Substitutions in a nanobody designed against a DNA-directed RNA polymerase subunit

The target, a DNA-directed RNA polymerase subunit from rosids (possibly a single domain of it): MFLPHKGDILEGVVHHVYRLGVFLRCGPVKYVFLSARKMPNYRYVVGEKPVFLHDDLARIEKDVVVRFEVLGVRWIERREDITKEFMMLASLQGDMLGPVTGPDGLDL

The starting nanobody, numbered sequentially along its chain: EVQLVESGGGQVETGGSLRLSCQASGSTSSILVLAWFRQRPGKEREFVATIFLFIGPTTYGSSVKGRFTISRDNAKSTVYLQMNSLKPEDTAVYYCYAELRNSVSWGQGTQVTVSS

Predicted structure:
Amino acid sequence: MFLPHKGDILEGVVHHVYRLGVFLRCGPVKYVFLSARKMPNYRYVVGEKPVFLHDDLARIEKDVVVRFEVLGVRWIERREDITKEFMMLASLQGDMLGPVTGPDGLDL
Amino acid sequence: EVQLVESGGGQVETGGSLRLSCQASGSTSSILVLAWFRQRPGKEREFVATIFLFIGPTTYGSSVKGRFTISRDNAKSTVYLQMNSLKPEDTAVYYCYAELRNSVSWGQGTQVTVSS
């Protein structure tokens, strides 16, 4: 059973980008919200493919793998079926957090 | 563009309830996110509740979860914040927020004062 806790360091893949923040998927958890306020030194860049761009040119955009710290976990009450889901809140305010790139593009 | 007008603020006793409304006008079909923020005295503007109109669950700030409910009336381009079990620390100016692809809009705010 996947049971994330506050303080865990996890990786997820961005699936939606909003000015307020991004949603990532992390294993069975579809909704990991990384608020823009928890993304130090990133700025939102508007366009057809919105992106958060770091001062060091790192990019957080759809399909990018991001390493984050869990700030908290919440239940989501979905009315579409009987199952309940977890949501995680994420932060990049620690060391060694942010987009993760594999060597030589092997991450696809 | 989008214009936002809040209403429903006022004074209420601890434990009471208020319902805030935010009427959106203009290019409302282009809205991607609707949200409520608040600014308590001496604090920075802080997140309260968000509806993501396409993908994402509603989200709430930890201090209001279980007490506040965000909802939307699609036909009237109106977003609501139902505030129950109000506490003195909920005293703030509450702002409506709309995000479009290339811009954001803020309302002018509505004062909520919770007395002991």
């Amino acid at each position: 059973m996947f049971l994330p806790h506050k303080g865990d360091i996890l990786e997820g893949v961005v699936h939606h980008v909003y000015r307020l923040g991004v949603f990532l998927r992390c294993g069975p958890v579809k909704y990991v919200f990384l608020s823009a306020r928890k993304m130090p030194n990133y700025r939102y860049v508007v366009g057809e493919k919105p992106v958060f761009l770091h001062d060091d040119l790192a990019r957080i955009e759809k399909d990018v793998v991001v390493r984050f710290e869990v700030l908290g976990v919440r239940w989501i009450e979905r009315r579409e079926d009987i199952t309940k889901e977890f949501m995680m809140l994420a932060s990049l305010q620690g060391d060694m957090l942010g987009p993760v790139t594999g060597p030589d593009g092997l991450d696809l | 563009e989008v214009q936002l007008v809040e209403s429903g603020g006022g004074q209420v006793e601890t434990g009471g309830s208020l319902r805030l409304s935010c009427q959106a006008s203009g290019s409302t079909s282009s809205i991607l996110v609707l949200a409520w923020f608040r600014q308590r005295p001496g604090k920075e503007r802080e997140f309260v509740a968000t509806i993501f109109l396409f993908i994402g669950p509603t989200t709430y700030g930890s201090s209001v979860k279980g007490r506040f409910t965000i909802s939307r009336d699609n036909a009237k381009s109106t977003v609501y914040l139902q505030m129950n079990s109000l506490k003195p620390e909920d005293t703030a100016v509450y702002y409506c927020y709309a995000e479009l692809r290339n811009s954001v809009s803020w309302g002018q705010g509505t004062q909520v004062t919770v007395s002991s």

All structures and all effects of sequence changes described here are computed predictions, not measurements.

Variant 1. F52P replaces a CDR2 phenylalanine that rests against the target's Y18, F23 and F33. In comparison to the starting design, the binder carrying F52P shows a large loss of predicted affinity. No reliable binding pose emerges. Proline probably cannot cover this aromatic patch, and its constrained backbone may also distort the loop.

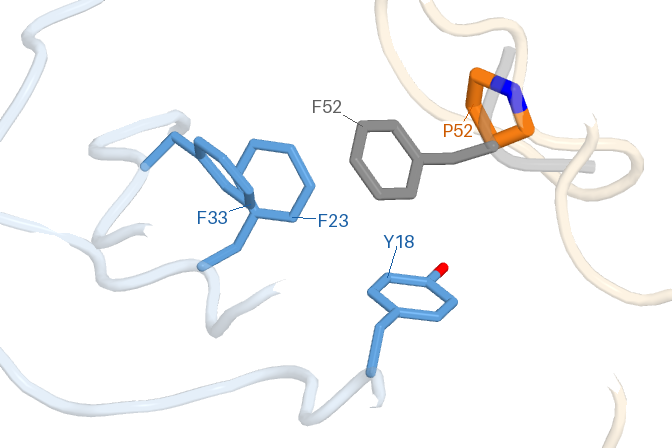
F52P laid onto the earlier design's pose near target Y18, F23 and F33, with the old side chain gray, the new one orange and the target's residues blue. Each close-up shows one of several predicted models, with close polar atoms joined by dashes; the text counts only contacts that most of the models share.

Variant 2. E99V changes a CDR3 glutamate that lies against the target's Y18 and R19 and hydrogen bonds to the backbone of R19 and L20. The thing to know about E99V is that it greatly weakens the predicted interaction. The binder's placement again becomes uncertain. Valine is shorter and its side chain accepts no hydrogen bonds, so it likely removes a polar anchor.

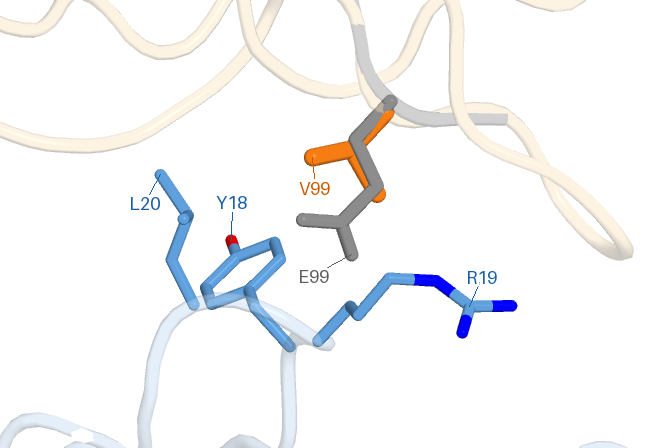
E99V laid onto the earlier design's pose, with target Y18, R19 and L20.

Variant 3. F54L in CDR2 comes with N102L in CDR3. The phenylalanine only grazes target Y18, and the asparagine target R19, V46 and G47. Benchmarked against the starting design, this variant ranks far higher for predicted binding and becomes the best design so far. Binder L102 settles against target G47, while L54 just brushes H16 and Y18. Binder L32 now meets target Y18, and I55 trades its backbone hydrogen bond to Y18 for packing against F23 and Y31. Better seating of the loops may explain the gain, but neither substitution can be credited alone.

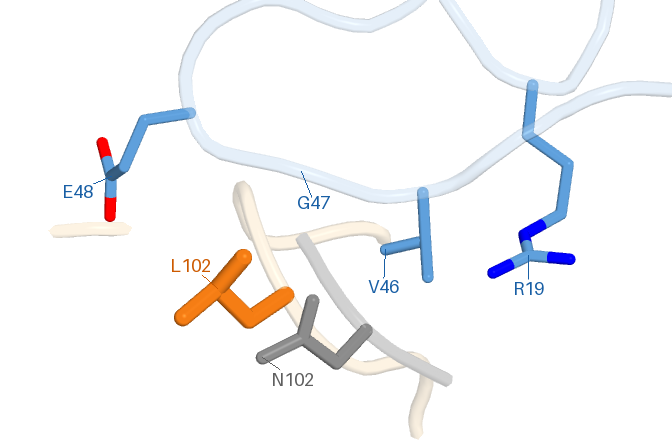
N102L, with target R19, V46, G47 and E48.

Variant 4. I55G removes a CDR2 side chain that contacts the target's H16, F23 and Y31, at a position whose backbone hydrogen bonds to Y31 and R78. Scored against the best design so far, its predicted binding is judged far worse. The hydrogen bonds survive and binder P57 gains contact with target M87, but the isoleucine's packing is gone. The nonpolar side chain therefore seems important, and glycine may also loosen the loop.

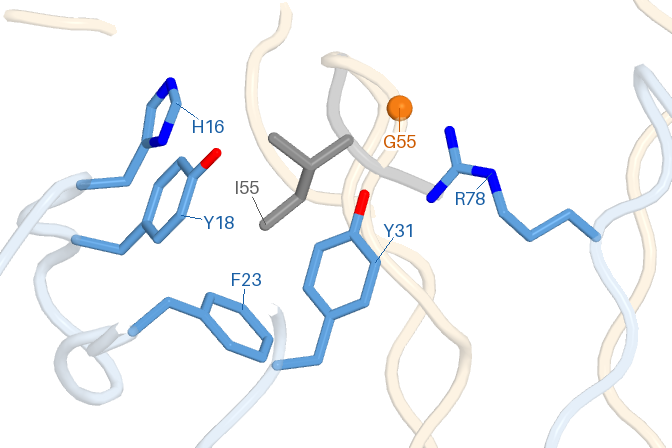
I55G, with target H16, Y18, F23, Y31 and R78.

Variant 5. L32G, T58F and Y97M alter each of the CDRs. Binder L32 leans on target Y18, T58 skims M87, and Y97 covers L20. In comparison to the best design so far, the binder carrying these substitutions shows a large loss of predicted affinity. G32 and M97 keep only faint contact with their partners, F58 merely brushes target E77 and M87, and binder R101 leaves target P50. Lost packing is a plausible cause, though the substitutions cannot be separated.

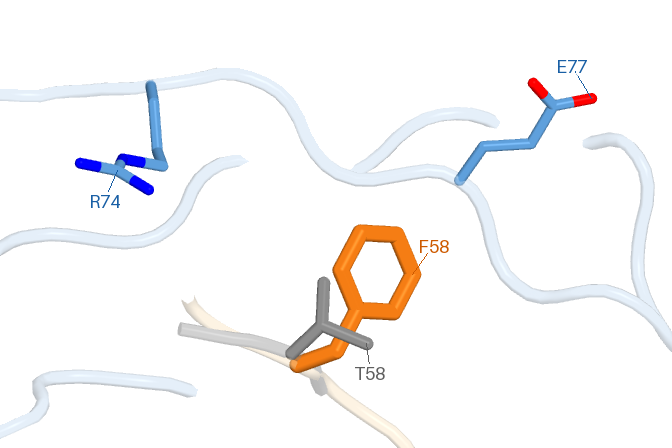
T58F, with target R74 and E77.

Variant 6. Y97R changes only the CDR3 tyrosine that covers target L20. The thing to know about Y97R is that it weakens the predicted interaction. The arginine sits close to the target's R19, and binder F37 loses contact with L20 while binder T50 gains it. The likely cost is the missing ring over a nonpolar residue, compounded by repulsion between positive charges.

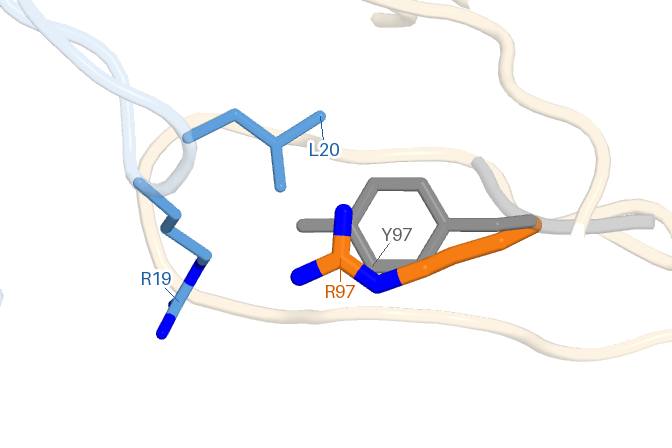
Y97R, with target R19 and L20.

Variant 7. L54M and P57L in CDR2 accompany Y97L. Binder L54 lightly touches target H16 and Y18, P57 rests on F23 and Y31, and Y97 on L20. Benchmarked against the best design so far, this variant ranks far lower for predicted binding. L57 keeps the proline's partners and adds target I76, but M54 and L97 make no lasting contact. Binder I55 leaves target H16, and T50 meets L20. The losses may outweigh anything L57 offers, but no substitution is isolated.

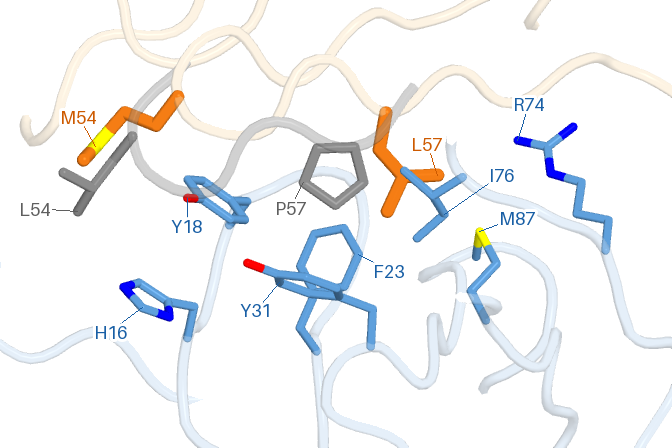
P57L and L54M, with target H16, Y18, F23, Y31, I76 and M87.

Variant 8. P57F replaces the CDR2 proline that rests on target F23 and Y31. Scored against the best design so far, its predicted binding is judged better, and the substitution is carried forward. The ring gives up Y31 but spans the target's F23, F33, I76, M87 and L89. Binder F47, F52 and L54 gain contact with target R37, L20 and H16 respectively, while I55 leaves H16 and R101 eases away from G47 and E48. A large aromatic side chain probably fills this hydrophobic surface more completely than proline.

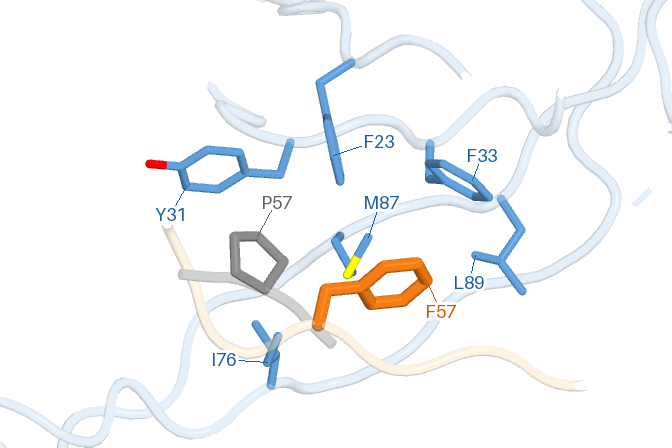
P57F, with target F23, Y31, F33, I76, M87 and L89.

Variant 9. F52Y, F57R and T59D all fall in CDR2. Binder F52 contacts target Y18, L20, F23 and F33, F57 occupies the surface around I76, M87 and L89, and T59 grazes F33. In comparison to the best design so far, the binder carrying these substitutions shows a large loss of predicted affinity. It has no dependable pose, so new contacts cannot be read. Burying polar or charged groups on this nonpolar face is probably costly, although each substitution's share is unknown.

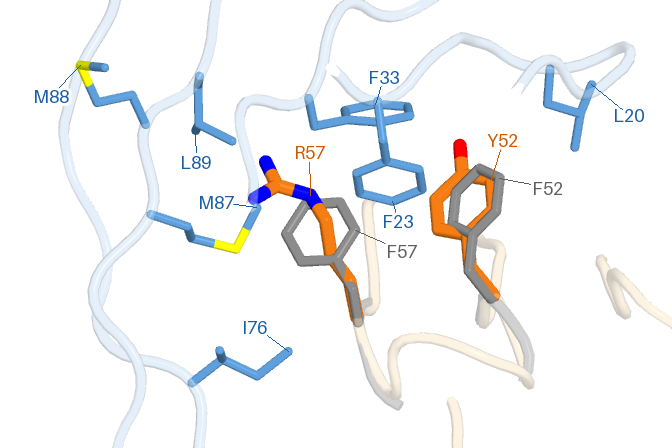
F57R and F52Y laid onto the earlier design's pose, with target L20, F23, F33, I76, M87 and L89.

Variant 10. L54F restores the original CDR2 residue, alongside R101K and L102G in CDR3. Binder L54 lies against target H16, R101 skims V46 and E48, and L102 rests on G47. The thing to know about this combination is that it leaves the predicted interaction about the same, and it is not kept. F54 contacts target Y18, F23 and Y31, while K101 and G102 make no persistent contact. Either a CDR2 gain offsets a CDR3 loss, or these positions matter little in this background.

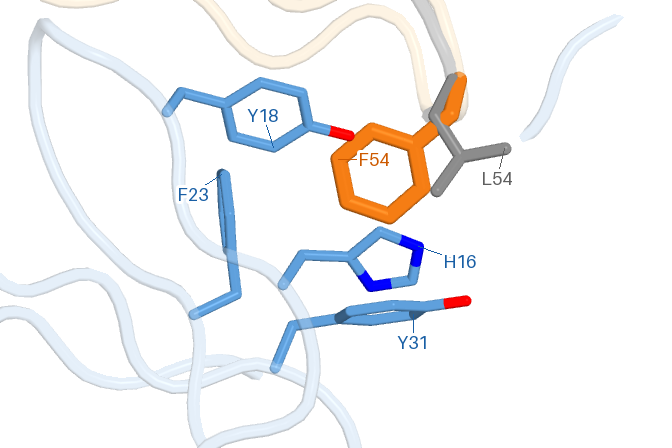
L54F, with target H16, Y18, F23 and Y31.

Variant 11. L32Y changes the CDR1 leucine against target Y18, and T59V the CDR2 threonine that grazes target F33. Benchmarked against the best design so far, this variant ranks far lower for predicted binding. V59 fits against F33, but Y32 hardly reaches Y18. Binder F47, F52 and L54 lose target R37, L20 and H16 respectively, while I55 gains H16 and F57 gains Y31. The binder seems to shift unfavorably, and either substitution could be responsible.

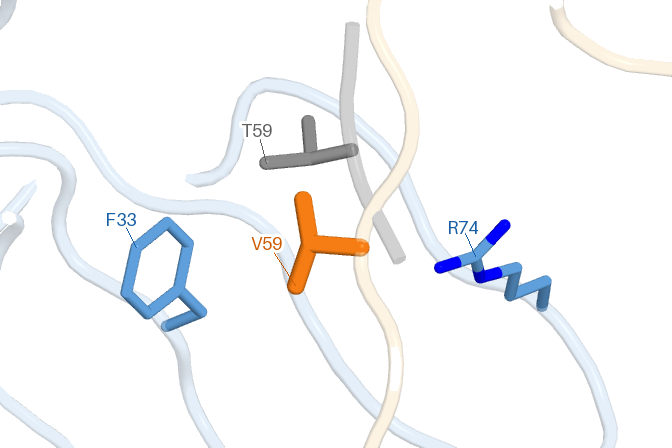
T59V, with target F33 and R74.

Variant 12. I55G returns, now with L102Y. Binder I55 contacts target F23 and Y31, and L102 contacts G47. Scored against the best design so far, the pair's predicted binding is judged far worse. Y102 keeps G47, but G55 only brushes target R78. Binder F52 loses target L20, and F57 exchanges L89 for Y31. Since I55G alone is very costly in variant 4, it is the likelier cause.

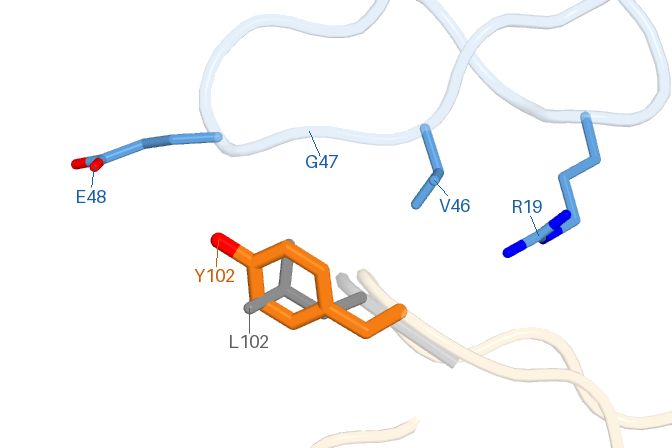
L102Y, with target R19, V46, G47 and E48.

Variant 13. Y97H puts a smaller, more polar ring in place of the tyrosine covering target L20. In comparison to the best design so far, the binder carrying Y97H shows a loss of predicted affinity. Histidine makes no stable contact with the target. Like arginine, methionine and leucine at this position, it fails to cover L20 properly, which suggests that the broad tyrosine ring provides the fit.

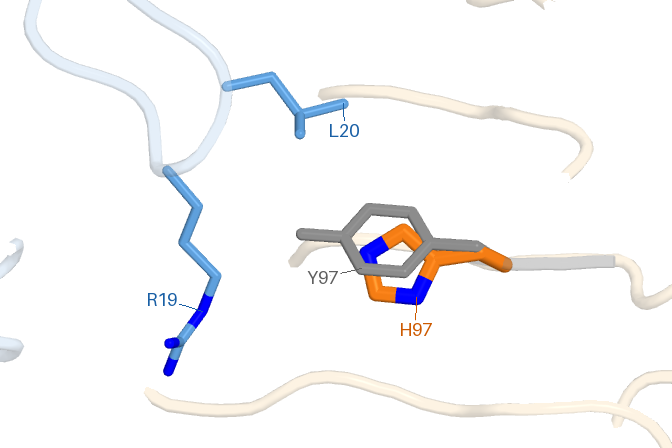
Y97H, with target R19 and L20.

Variant 14. E99S shortens the glutamate that contacts target Y18 and R19 and hydrogen bonds to the R19 backbone. The thing to know about E99S is that it greatly weakens the predicted interaction. Serine only grazes R19, and binder F52 and L54 lose target L20 and H16 respectively. Taken with E99V, this suggests that the site needs both reach and a hydrogen bond acceptor. A small polar side chain appears insufficient.

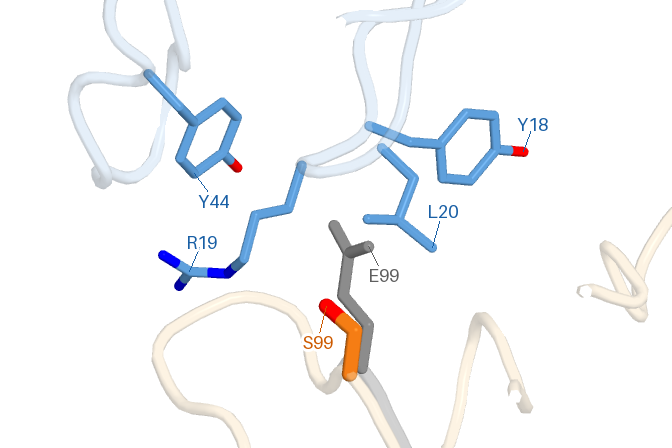
E99S, with target Y18, R19, L20 and Y44.

Variant 15. L32T and L102F replace the leucines against target Y18 and G47. Benchmarked against the best design so far, this variant ranks lower for predicted binding. T32 keeps Y18, and F102 reaches both G47 and E48, so the local contacts do not explain the result. Binder F52 and L54 again lose target L20 and H16, which may reflect poorer seating of CDR2.

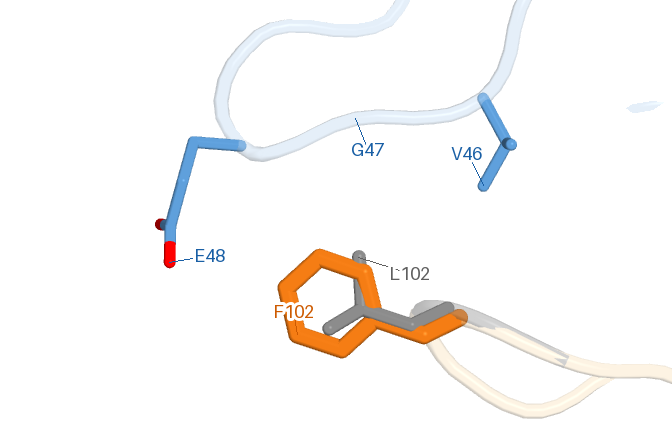
L102F, with target V46, G47 and E48.

Variant 16. L32K in CDR1 joins T50G and L53D in CDR2. Binder L32 leans on target Y18, T50 skims L20, and L53 has no regular partner. Scored against the best design so far, the variant's predicted binding is judged better, and all three substitutions are carried forward. K32 still lies against Y18, presumably through its long carbon chain, and D53 hydrogen bonds to the same tyrosine. G50 makes no lasting contact, but binder F47 reaches target L20 and L54 reaches F23. The new hydrogen bond and the room left by glycine could both help, though neither is tested alone.

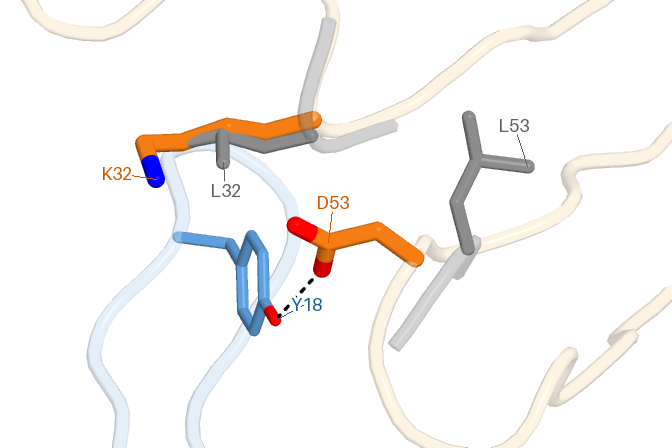
L32K and L53D, with target Y18.

Variant 17. D53N alters the aspartate bonded to target Y18, and F57P the ring that now contacts target F23, F33, R74, M87 and L89. In comparison to the best design so far, the binder carrying both shows a large loss of predicted affinity. N53 makes no lasting contact, and P57 touches only F23 and Y31. Binder L54 loses F23 and Y31, while I55 gains a backbone hydrogen bond to target R78. Either the missing bond to Y18 or the reduced packing could account for the decline.

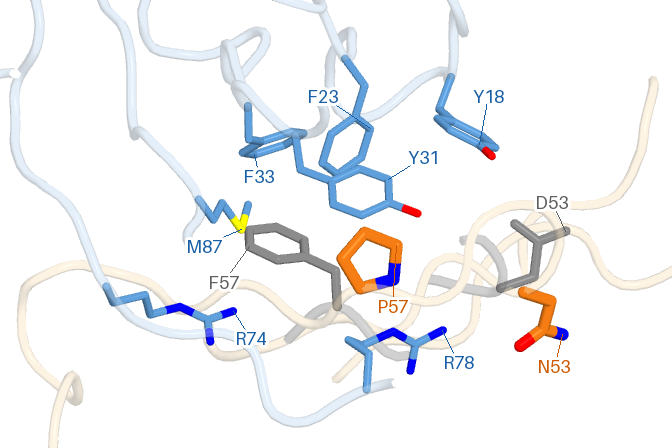
F57P and D53N, with target Y18, F23, Y31, F33, R74 and M87.

Variant 18. F57P alone removes the same ring from the surface around target F33, M87 and L89, leaving binder D53 in place. The thing to know about F57P is that it greatly weakens the predicted interaction. P57 again retreats to target F23 and Y31, with the same changes at binder L54 and I55. This supports hydrophobic filling as the role of F57. Because F57P is enough for a large loss, variant 17 says little about the value of D53.

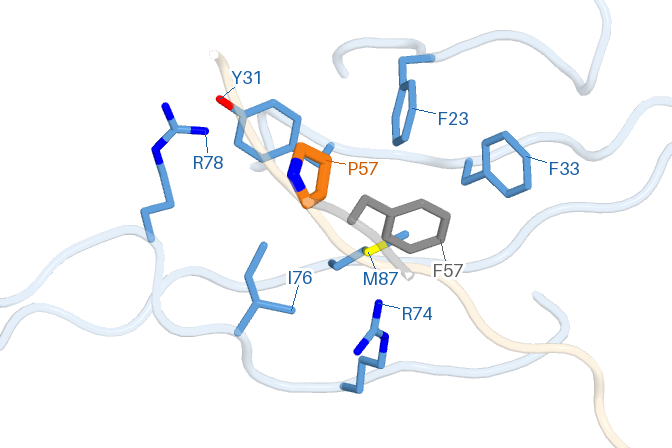
F57P, with target F23, Y31, F33, R74, I76 and M87.

Variant 19. R101K and S103D sit in CDR3, where the arginine forms a salt bridge with target E48 and the serine grazes R19. Benchmarked against the best design so far, this variant ranks about equally for predicted binding and is not kept. K101 preserves the salt bridge and lies against E48, while D103 finds no regular partner. Either positive side chain seems able to serve here.

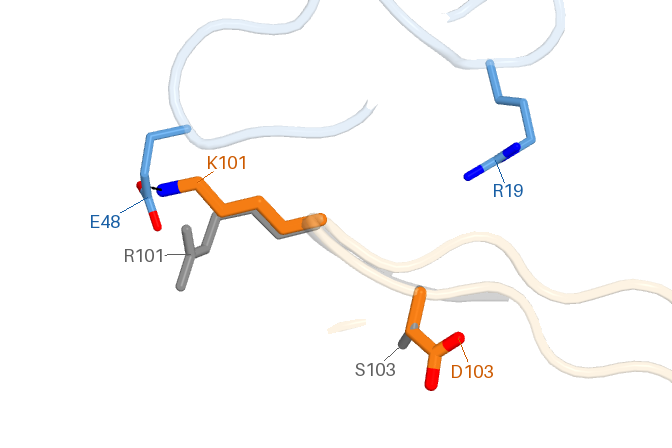
R101K and S103D, with target R19 and E48.

The best design overall is variant 16, which carries L32K, T50G, L53D, F54L, P57F and N102L. Its predicted binding is far better than that of the starting design, and its interface is modelled with confidence.

Its sequence: EVQLVESGGGQVETGGSLRLSCQASGSTSSIKVLAWFRQRPGKEREFVAGIFDLIGFTTYGSSVKGRFTISRDNAKSTVYLQMNSLKPEDTAVYYCYAELRLSVSWGQGTQVTVSS

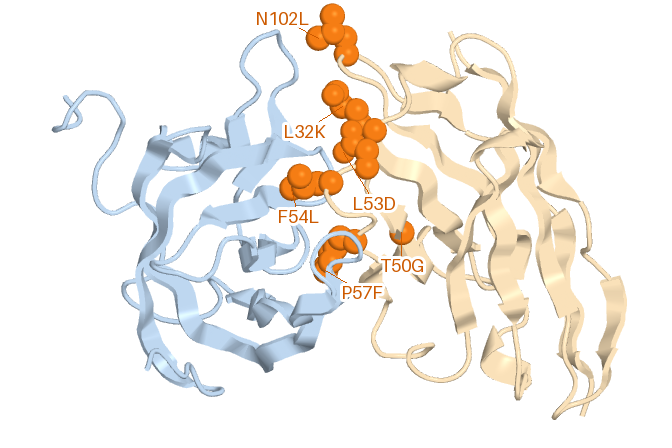
The whole final complex, with the target pale blue, the binder pale orange and the side chains that differ from the start as orange spheres.

The predictions favor a binder that covers the target's nonpolar strands with CDR2. They favor phenylalanine at binder position 52, against target Y18, L20, F23 and F33, another at 57, extending to M87 and L89, and isoleucine at 55, against Y31. In CDR3 they favor tyrosine at 97 over target L20, and glutamate at 99, long enough to hydrogen bond to the R19 backbone.

With less certainty, they favor lysine or leucine at binder position 32 and aspartate at 53 beside target Y18, along with glycine at 50. Positions 54 and 102 carry leucine but appear more tolerant, and either arginine or lysine at 101 can pair with target E48. The changes to avoid, on these predictions, are proline at 52 or 57, glycine at 55, a short side chain at 99, a positive charge at 97 near target R19 and, probably, charged groups on the hydrophobic surface beneath binder F57.